Biochemist: The target is a DUF1653 domain-containing protein, with this sequence: MDTYEVVGCWFRHYKGGLYKVIGEVIHTETEEKLVTYEDQDGVLWARPKEMFFGNVAIDGKEIKRFTKIK

The starting binder is a 123-residue nanobody: EVQLLESGGGEVQPGGSLRLSCAASGFTFSRYFMSWYRQAPGKQREWVSVILRDGDTFYAESVKGRFTISRDNAKNTLYLQMSSLRAEDTAVYYCAKVLSDDESDGGDDDNYWGQGTLVTVKP

Modelled complex:
Amino acid sequence: MDTYEVVGCWFRHYKGGLYKVIGEVIHTETEEKLVTYEDQDGVLWARPKEMFFGNVAIDGKEIKRFTKIK
Amino acid sequence: EVQLLESGGGEVQPGGSLRLSCAASGFTFSRYFMSWYRQAPGKQREWVSVILRDGDTFYAESVKGRFTISRDNAKNTLYLQMSSLRAEDTAVYYCAKVLSDDESDGGDDDNYWGQGTLVTVKP
Repeated sequence: MDTYEVVGCWFRHYKGGLYKVIGEVIHTETEEKLVTYEDQDGVLWARPKEMFFGNVAIDGKEIKRFTKIK
Repeated sequence: EVQLLESGGGEVQPGGSLRLSCAASGFTFSRYFMSWYRQAPGKQREWVSVILRDGDTFYAESVKGRFTISRDNAKNTLYLQMSSLRAEDTAVYYCAKVLSDDESDGGDDDNYWGQGTLVTVKP
């Protein structure tokens, strides 16, 4: 779970979206680490690091929220 | 509205080849990443391949080296060339428009999927 190892890599969100990891930032107010990523329209998104690399529960199964496709 | 229509499925012997097509309409095809998924009976829908706007391609490990995704933006058509087919490739294959939003508003993404085309690799 080291963000810099995957900067520039593409990830597939479990709902089908594709995103390129840009980097990792620290939220100044909460000190939470956030993964930053770009969608196909060039919009930048941020999500807590543990959530980005974590799982979701779908139909009683744990699957990755974002799966590396490179 | 987004319409995706897959074709080219059928029965094939192990080691055989098939070419799937997906006719797309209702959106600016060339602006979107496009993907193939498949679903075997009793299994979860599985990502197969994606082609980016710039032509870069990525594949699931299970199909790498055997399947080739391509697109023809002038014809609004996505392709999947399948070769060296195996029994485990038997599935309904779906064309998909890649979402730009990492969440859906209702969890129903059928408007971004085609109806599918059945590929059966004989035992």

Where do they meet?

Structural biologist: Mostly on the target's strands and adjoining loops. The binder's Phe33 in CDR1, Trp47 in the framework, and Val50, Leu52 and Phe58 in CDR2 cover a patch around target Trp10, Leu18 and Ile69. CDR3 runs past target Gln40 and Asp41 toward His13, Tyr19, Tyr37 and Arg47. Numbering is sequential along each chain, with no antibody scheme. All the structures and binding effects here come from computation rather than measurement.

Biochemist: What happens with F33S in CDR1 and F58L in CDR2?

Structural biologist: A large predicted loss against the starting design, which remains our reference. There, binder Phe33 lies against target Trp10, Leu18 and Gln40, while Phe58 covers target Trp10, Ile69 and Lys70. The variant has no reliable placement, so its contacts are unknown. Removing both rings probably strips hydrophobic cover from the patch, but I can't divide the blame.

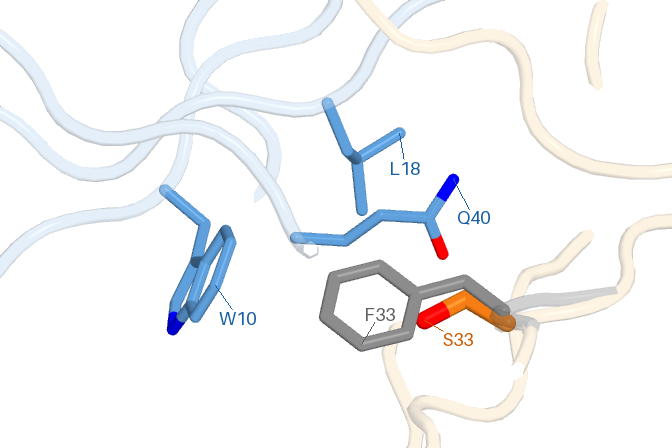
F33S laid onto the reference pose, with the old side chain in gray, the new one in orange and target Trp10, Leu18 and Gln40 in blue. Throughout, dashed lines are the polar contacts of just the one model drawn; the text follows the consensus of the predictions, so the two can differ.

Biochemist: And F33I, with E103I in CDR3?

Structural biologist: That gives a predicted loss, and the binding arrangement is uncertain. Isoleucine is hydrophobic but may be a poor substitute for the flat face that binder Phe33 offers target Trp10. Binder Glu103 only grazes target Arg47 in the reference, though losing its charge could also matter.

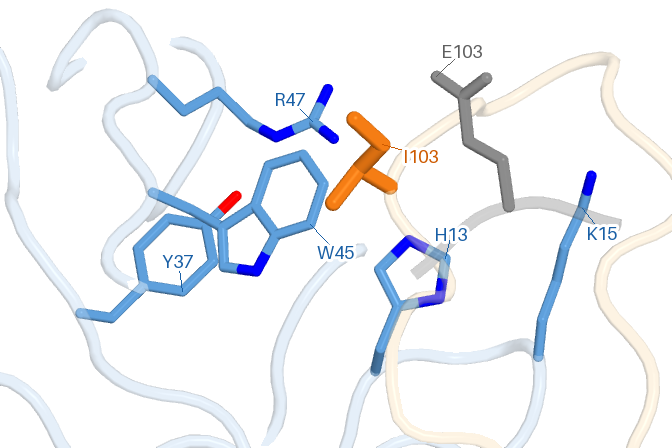
E103I laid onto the reference pose, near target His13, Lys15, Tyr37, Trp45 and Arg47.

Biochemist: How about V98L and S100P, both in CDR3?

Structural biologist: The pair brings a predicted loss. In the reference, binder Val98 rests on target Gly17 and Leu18 and has a backbone hydrogen bond with Gln40, while binder Ser100 hydrogen-bonds to target Asp41. Proline removes that hydroxyl and restricts the backbone, and leucine changes the shape at 98. Without a dependable model of the complex, either explanation is tentative.

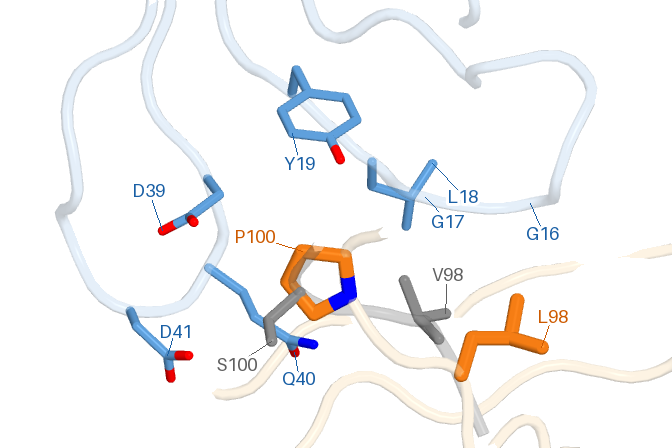
V98L and S100P beside target Gly17, Leu18, Gln40 and Asp41.

Biochemist: What about F33A with L52V in CDR2?

Structural biologist: A loss is predicted. Binder Phe33 and Leu52 both lean on target Trp10, and both swaps shorten the side chain. They may leave that tryptophan poorly covered, although this design can't be positioned well enough to tell.

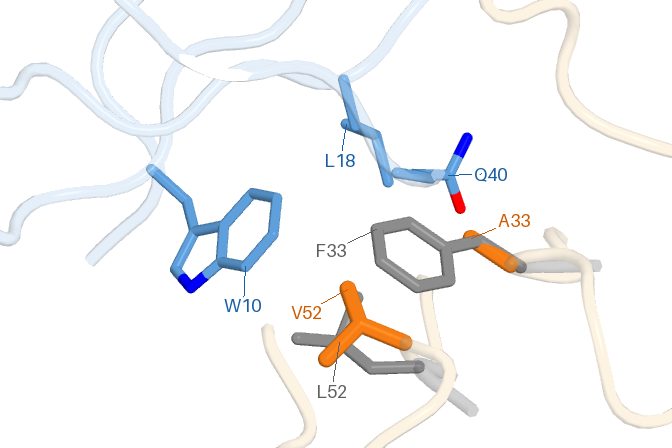
F33A and L52V with target Trp10, Leu18 and Gln40.

Biochemist: Suppose V98L comes with S100V?

Structural biologist: That design also shows a predicted loss, with no settled pose. Valine, like proline, lacks the hydroxyl that binder Ser100 offers target Asp41. But both designs also contain Leu98, so neither isolates the cost of replacing serine.

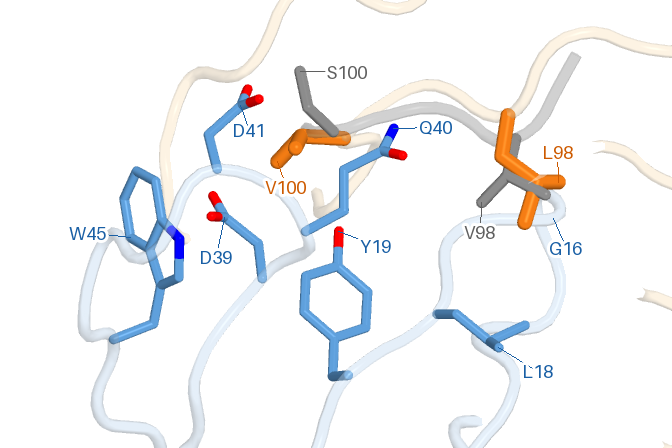
V98L and S100V near target Leu18, Tyr19, Gln40 and Asp41.

Biochemist: What do R31G in CDR1 and S104R in CDR3 do?

Structural biologist: Predicted binding is about unchanged, so the reference stays. Binder position 31 only brushes target Gln40 either way. Ser104 has a glancing contact with target Lys15, whereas Arg104 lies against target Tyr19 and hydrogen-bonds to it. Meanwhile, binder Asp102 loses its hold on target Tyr19 and Tyr37, so the changes may cancel.

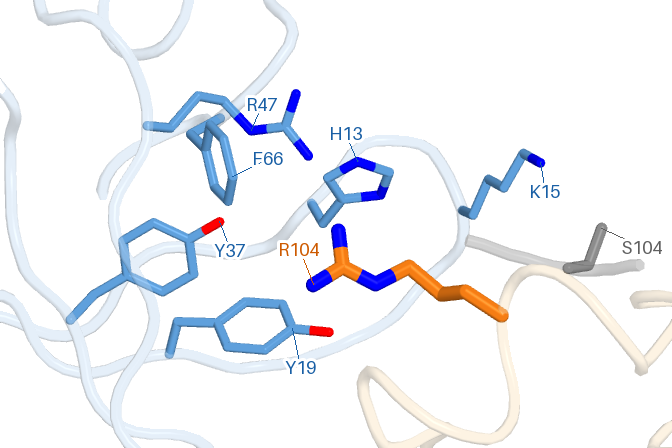
S104R among target His13, Lys15, Tyr19, Tyr37 and Arg47.

Biochemist: And R53Y with F58Y in CDR2?

Structural biologist: Essentially a predicted tie, and neither swap is kept. Binder Tyr53 preserves arginine's hydrogen bond to the backbone of target Gln40 and adds some packing there. Tyr58 covers target Trp10, Ile69 and Lys70 as phenylalanine does, suggesting that the ring does the work and the hydroxyl is tolerated.

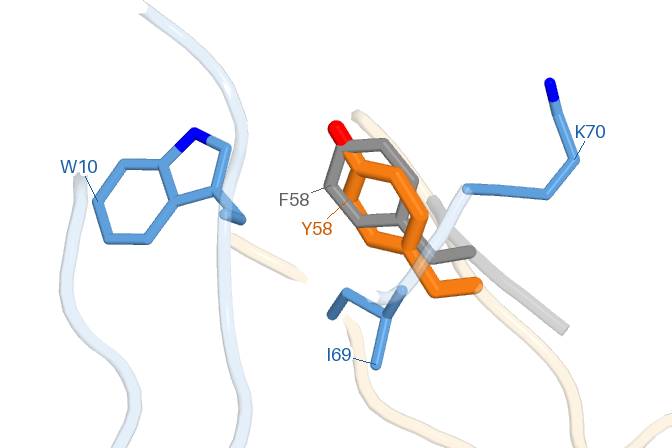
F58Y beside target Trp10, Ile69 and Lys70.

Biochemist: How do D101G and D102P in CDR3 fare?

Structural biologist: They give a predicted gain, and this design becomes the reference. Binder Gly101 keeps the backbone hydrogen bond with target Tyr19 and adds one with Asp39. Pro102 gives up aspartate's contacts with target His13, Tyr19 and Tyr37 and its salt bridge with Arg47, settling against target Trp45 instead. A flexible glycine beside a rigid proline may suit the loop's path, and proline rings sit well on aromatic faces. Less negative charge near target Asp39 could help too. The credit belongs to the pair.

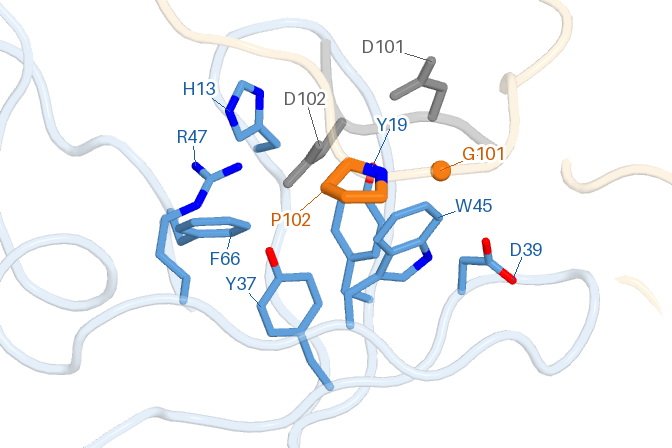
D101G and D102P with target His13, Tyr19, Tyr37, Asp39, Trp45 and Arg47.

Biochemist: On that background, what about R31Q and S100D?

Structural biologist: The result is a predicted loss. Binder position 31 stays marginal to the interface. Ser100 in this reference hydrogen-bonds to target Gln40 and Asp41; Asp100 keeps the Gln40 bond but puts a negative charge beside Asp41. Repulsion is a likely cause, despite new backbone hydrogen bonds from binder Asp105 and Gly107 to target Tyr14 and Lys15, respectively.

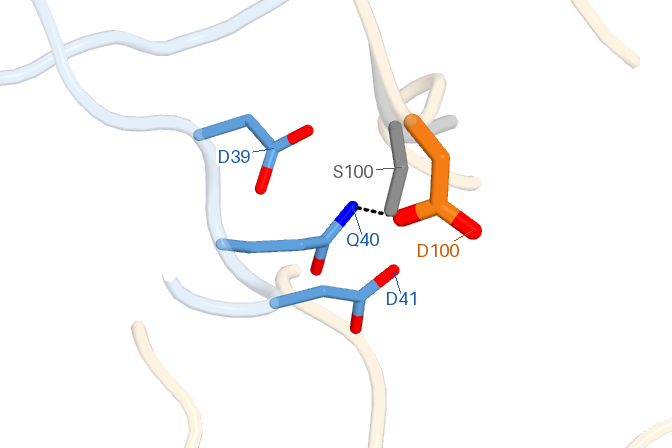
S100D beside target Asp39, Gln40 and Asp41.

Biochemist: What comes of L52Y with G101H?

Structural biologist: A large predicted loss, with no trustworthy pose. Tyrosine may be too bulky where binder Leu52 meets target Trp10. Histidine could also disturb the backbone shape that lets binder Gly101 bond with target Tyr19 and Asp39.

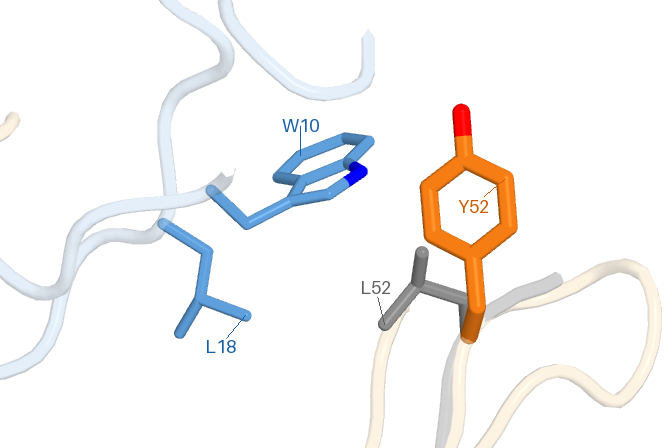
L52Y laid onto the reference pose, with target Trp10 and Leu18.

Biochemist: And L52W alone?

Structural biologist: Again the predicted loss is large, and here a single swap is responsible. The new contacts can't be established, but I infer that the space beside target Trp10 suits leucine better than a big ring. The valine design hints that smaller isn't helpful either, though it also changes binder Phe33.

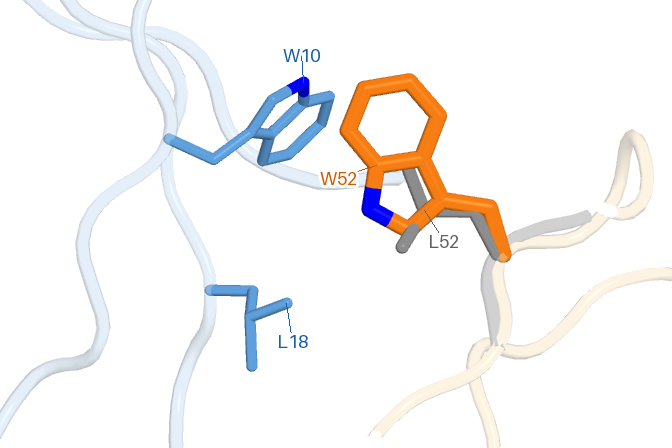
L52W laid onto the reference pose, beside target Trp10 and Leu18.

Biochemist: What does N111V do, toward the end of CDR3?

Structural biologist: It yields a predicted gain and joins Gly101 and Pro102 in the reference. Binder Asn111 hardly reaches target Lys15 and Gly16, whereas valine sits against Gly16. Glycine leaves its backbone accessible, which may suit a compact nonpolar neighbor. Elsewhere, binder Val98 regains contact with target Leu18, and binder Glu103 gains packing and a hydrogen bond with target Tyr37, so some benefit may come from reseating the loop.

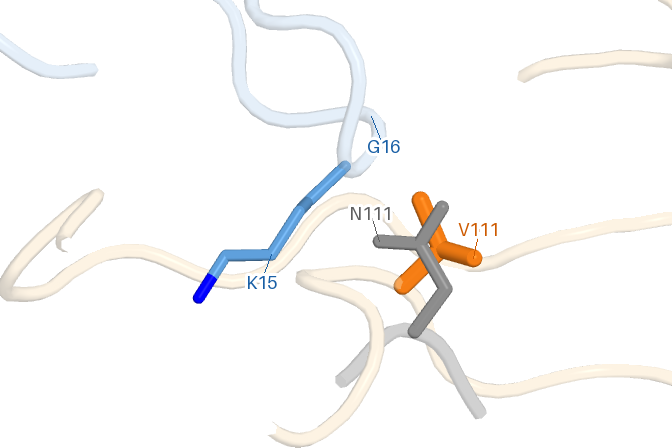
N111V next to target Lys15 and Gly16.

Biochemist: How about E103P and D108P in the same loop?

Structural biologist: A large predicted gain, and both swaps enter the reference. Binder Glu103 lies among target His13, Tyr19, Tyr37 and Phe66, forming a salt bridge with Arg47. Pro103 gives up that bridge and the hydrogen bonds with His13 and Tyr37, but keeps the aromatic packing and the backbone bond with Arg47, against which it now rests too. Binder position 108 only skims target Lys15 before and after.

Nearby hydrogen bonds rearrange: binder Gly101, Asp105 and Gly107 gain them with target Asp39, His13 and Lys15, respectively, while binder Ser104 and Gly106 lose theirs with Lys15. Proline plausibly fits the aromatic cluster, but either swap could help by stiffening the loop.

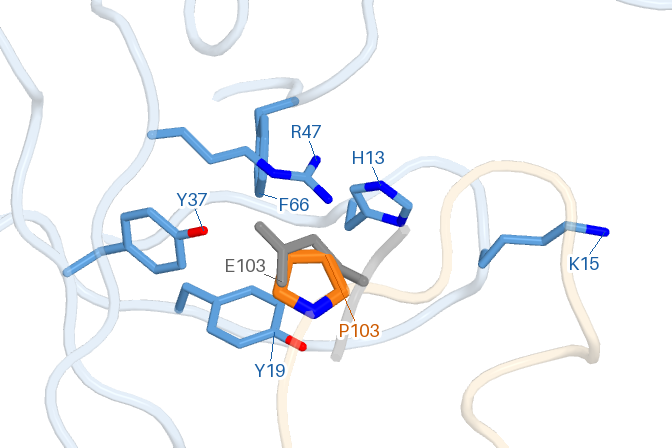
E103P among target His13, Tyr19, Tyr37, Arg47 and Phe66.

Biochemist: What about V98I and D105E?

Structural biologist: There is no appreciable predicted change, and the reference stands. Binder Ile98 keeps the backbone bond with target Gln40 but loses valine's contact with Leu18. Like aspartate, binder Glu105 hydrogen-bonds to target His13 and forms salt bridges with Arg47 and Arg65. It adds a bond to target Tyr14 and packing against Tyr14, Met51 and those arginines, while binder Pro103 loses its backbone bond with Arg47. These changes may offset each other.

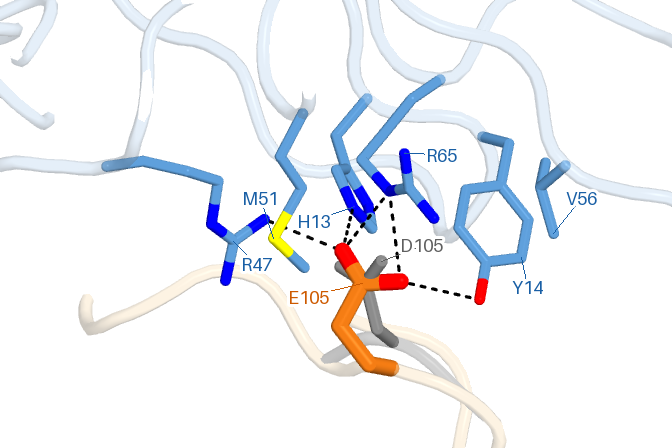
D105E with target His13, Tyr14, Arg47, Met51 and Arg65.

Biochemist: And S100H with P102M?

Structural biologist: That comes out as a predicted loss. Binder His100 touches target Gln40 and Asp41 but retains only serine's hydrogen bond to Asp41. Met102 meets target Trp45, as proline does. Although some neighboring contacts form, binder Gly101 loses its bond with target Asp39, and binder Asp105 its bond with target His13. Extra bulk or the loss of proline's constraint may shift the loop.

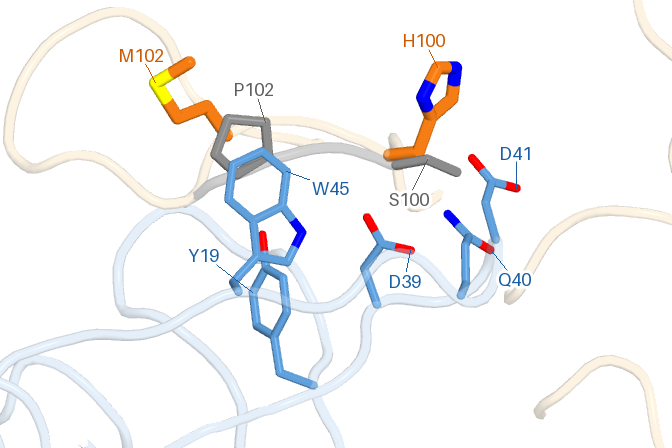
S100H and P102M near target Asp39, Gln40, Asp41 and Trp45.

Biochemist: What happens with Y32S in CDR1 and S100R?

Structural biologist: The prediction is a loss. Binder Ser32 lacks tyrosine's faint contact with target Gln40. Arg100 trades serine's hydrogen bonds for salt bridges with target Asp39 and Asp41, which looks attractive. However, binder Phe33 and Gly101 lose their backbone bonds with target Gln40 and Asp39, respectively, and contacts around binder Pro103 rearrange. Accommodating arginine may cost more than its charge returns, though Y32S could contribute.

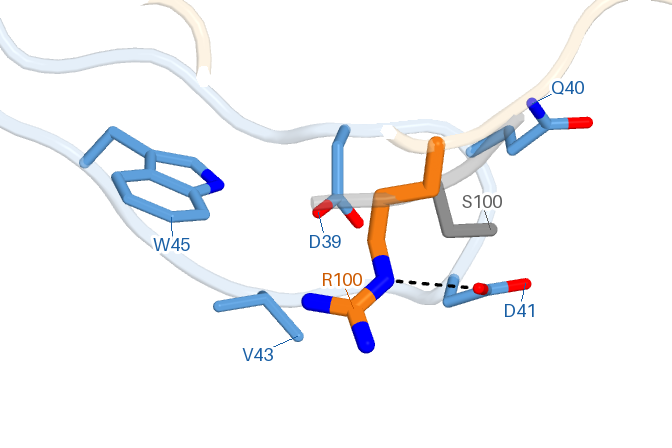
S100R beside target Asp39, Gln40, Asp41, Val43 and Trp45.

Biochemist: Which design ranks best overall?

Structural biologist: The one carrying D101G, D102P, E103P, D108P and N111V. It shows a large predicted gain over the start, with a confidently modelled interface. Its sequence is: EVQLLESGGGEVQPGGSLRLSCAASGFTFSRYFMSWYRQAPGKQREWVSVILRDGDTFYAESVKGRFTISRDNAKNTLYLQMSSLRAEDTAVYYCAKVLSGPPSDGGPDDVYWGQGTLVTVKP

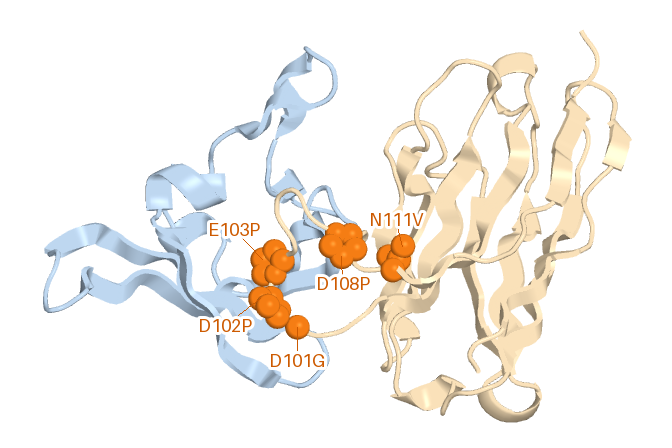
The whole final complex, with the target in pale blue, the binder in pale orange and the side chains that differ from the start as orange spheres.

Biochemist: So what does this target want from a binder?

Structural biologist: The predictions favor hydrophobic cover over target Trp10, Leu18 and Ile69: phenylalanine at binder position 33, leucine at 52, and phenylalanine or tyrosine at 58, alongside the unvaried Trp47 and Val50.

In CDR3, they favor valine or perhaps isoleucine at 98, a small neutral hydrogen-bonding serine at 100, and glycine at 101. Prolines at 102 and 103 meet target Trp45 and the aromatic cluster around Tyr19. An acidic residue at 105 pairs with target Arg47 and Arg65, the following stretch engages target Lys15, and valine at 111 covers target Gly16. The glycine and the prolines, including binder Pro108, are supported only by paired swaps.

The clearest thing to avoid is a large aromatic at binder position 52. Paired swaps also argue against removing the ring at 33 or replacing Ser100, especially with an acid beside target Asp41. Across these designs, predicted binding seems to depend more on the loop's fit than on added salt bridges.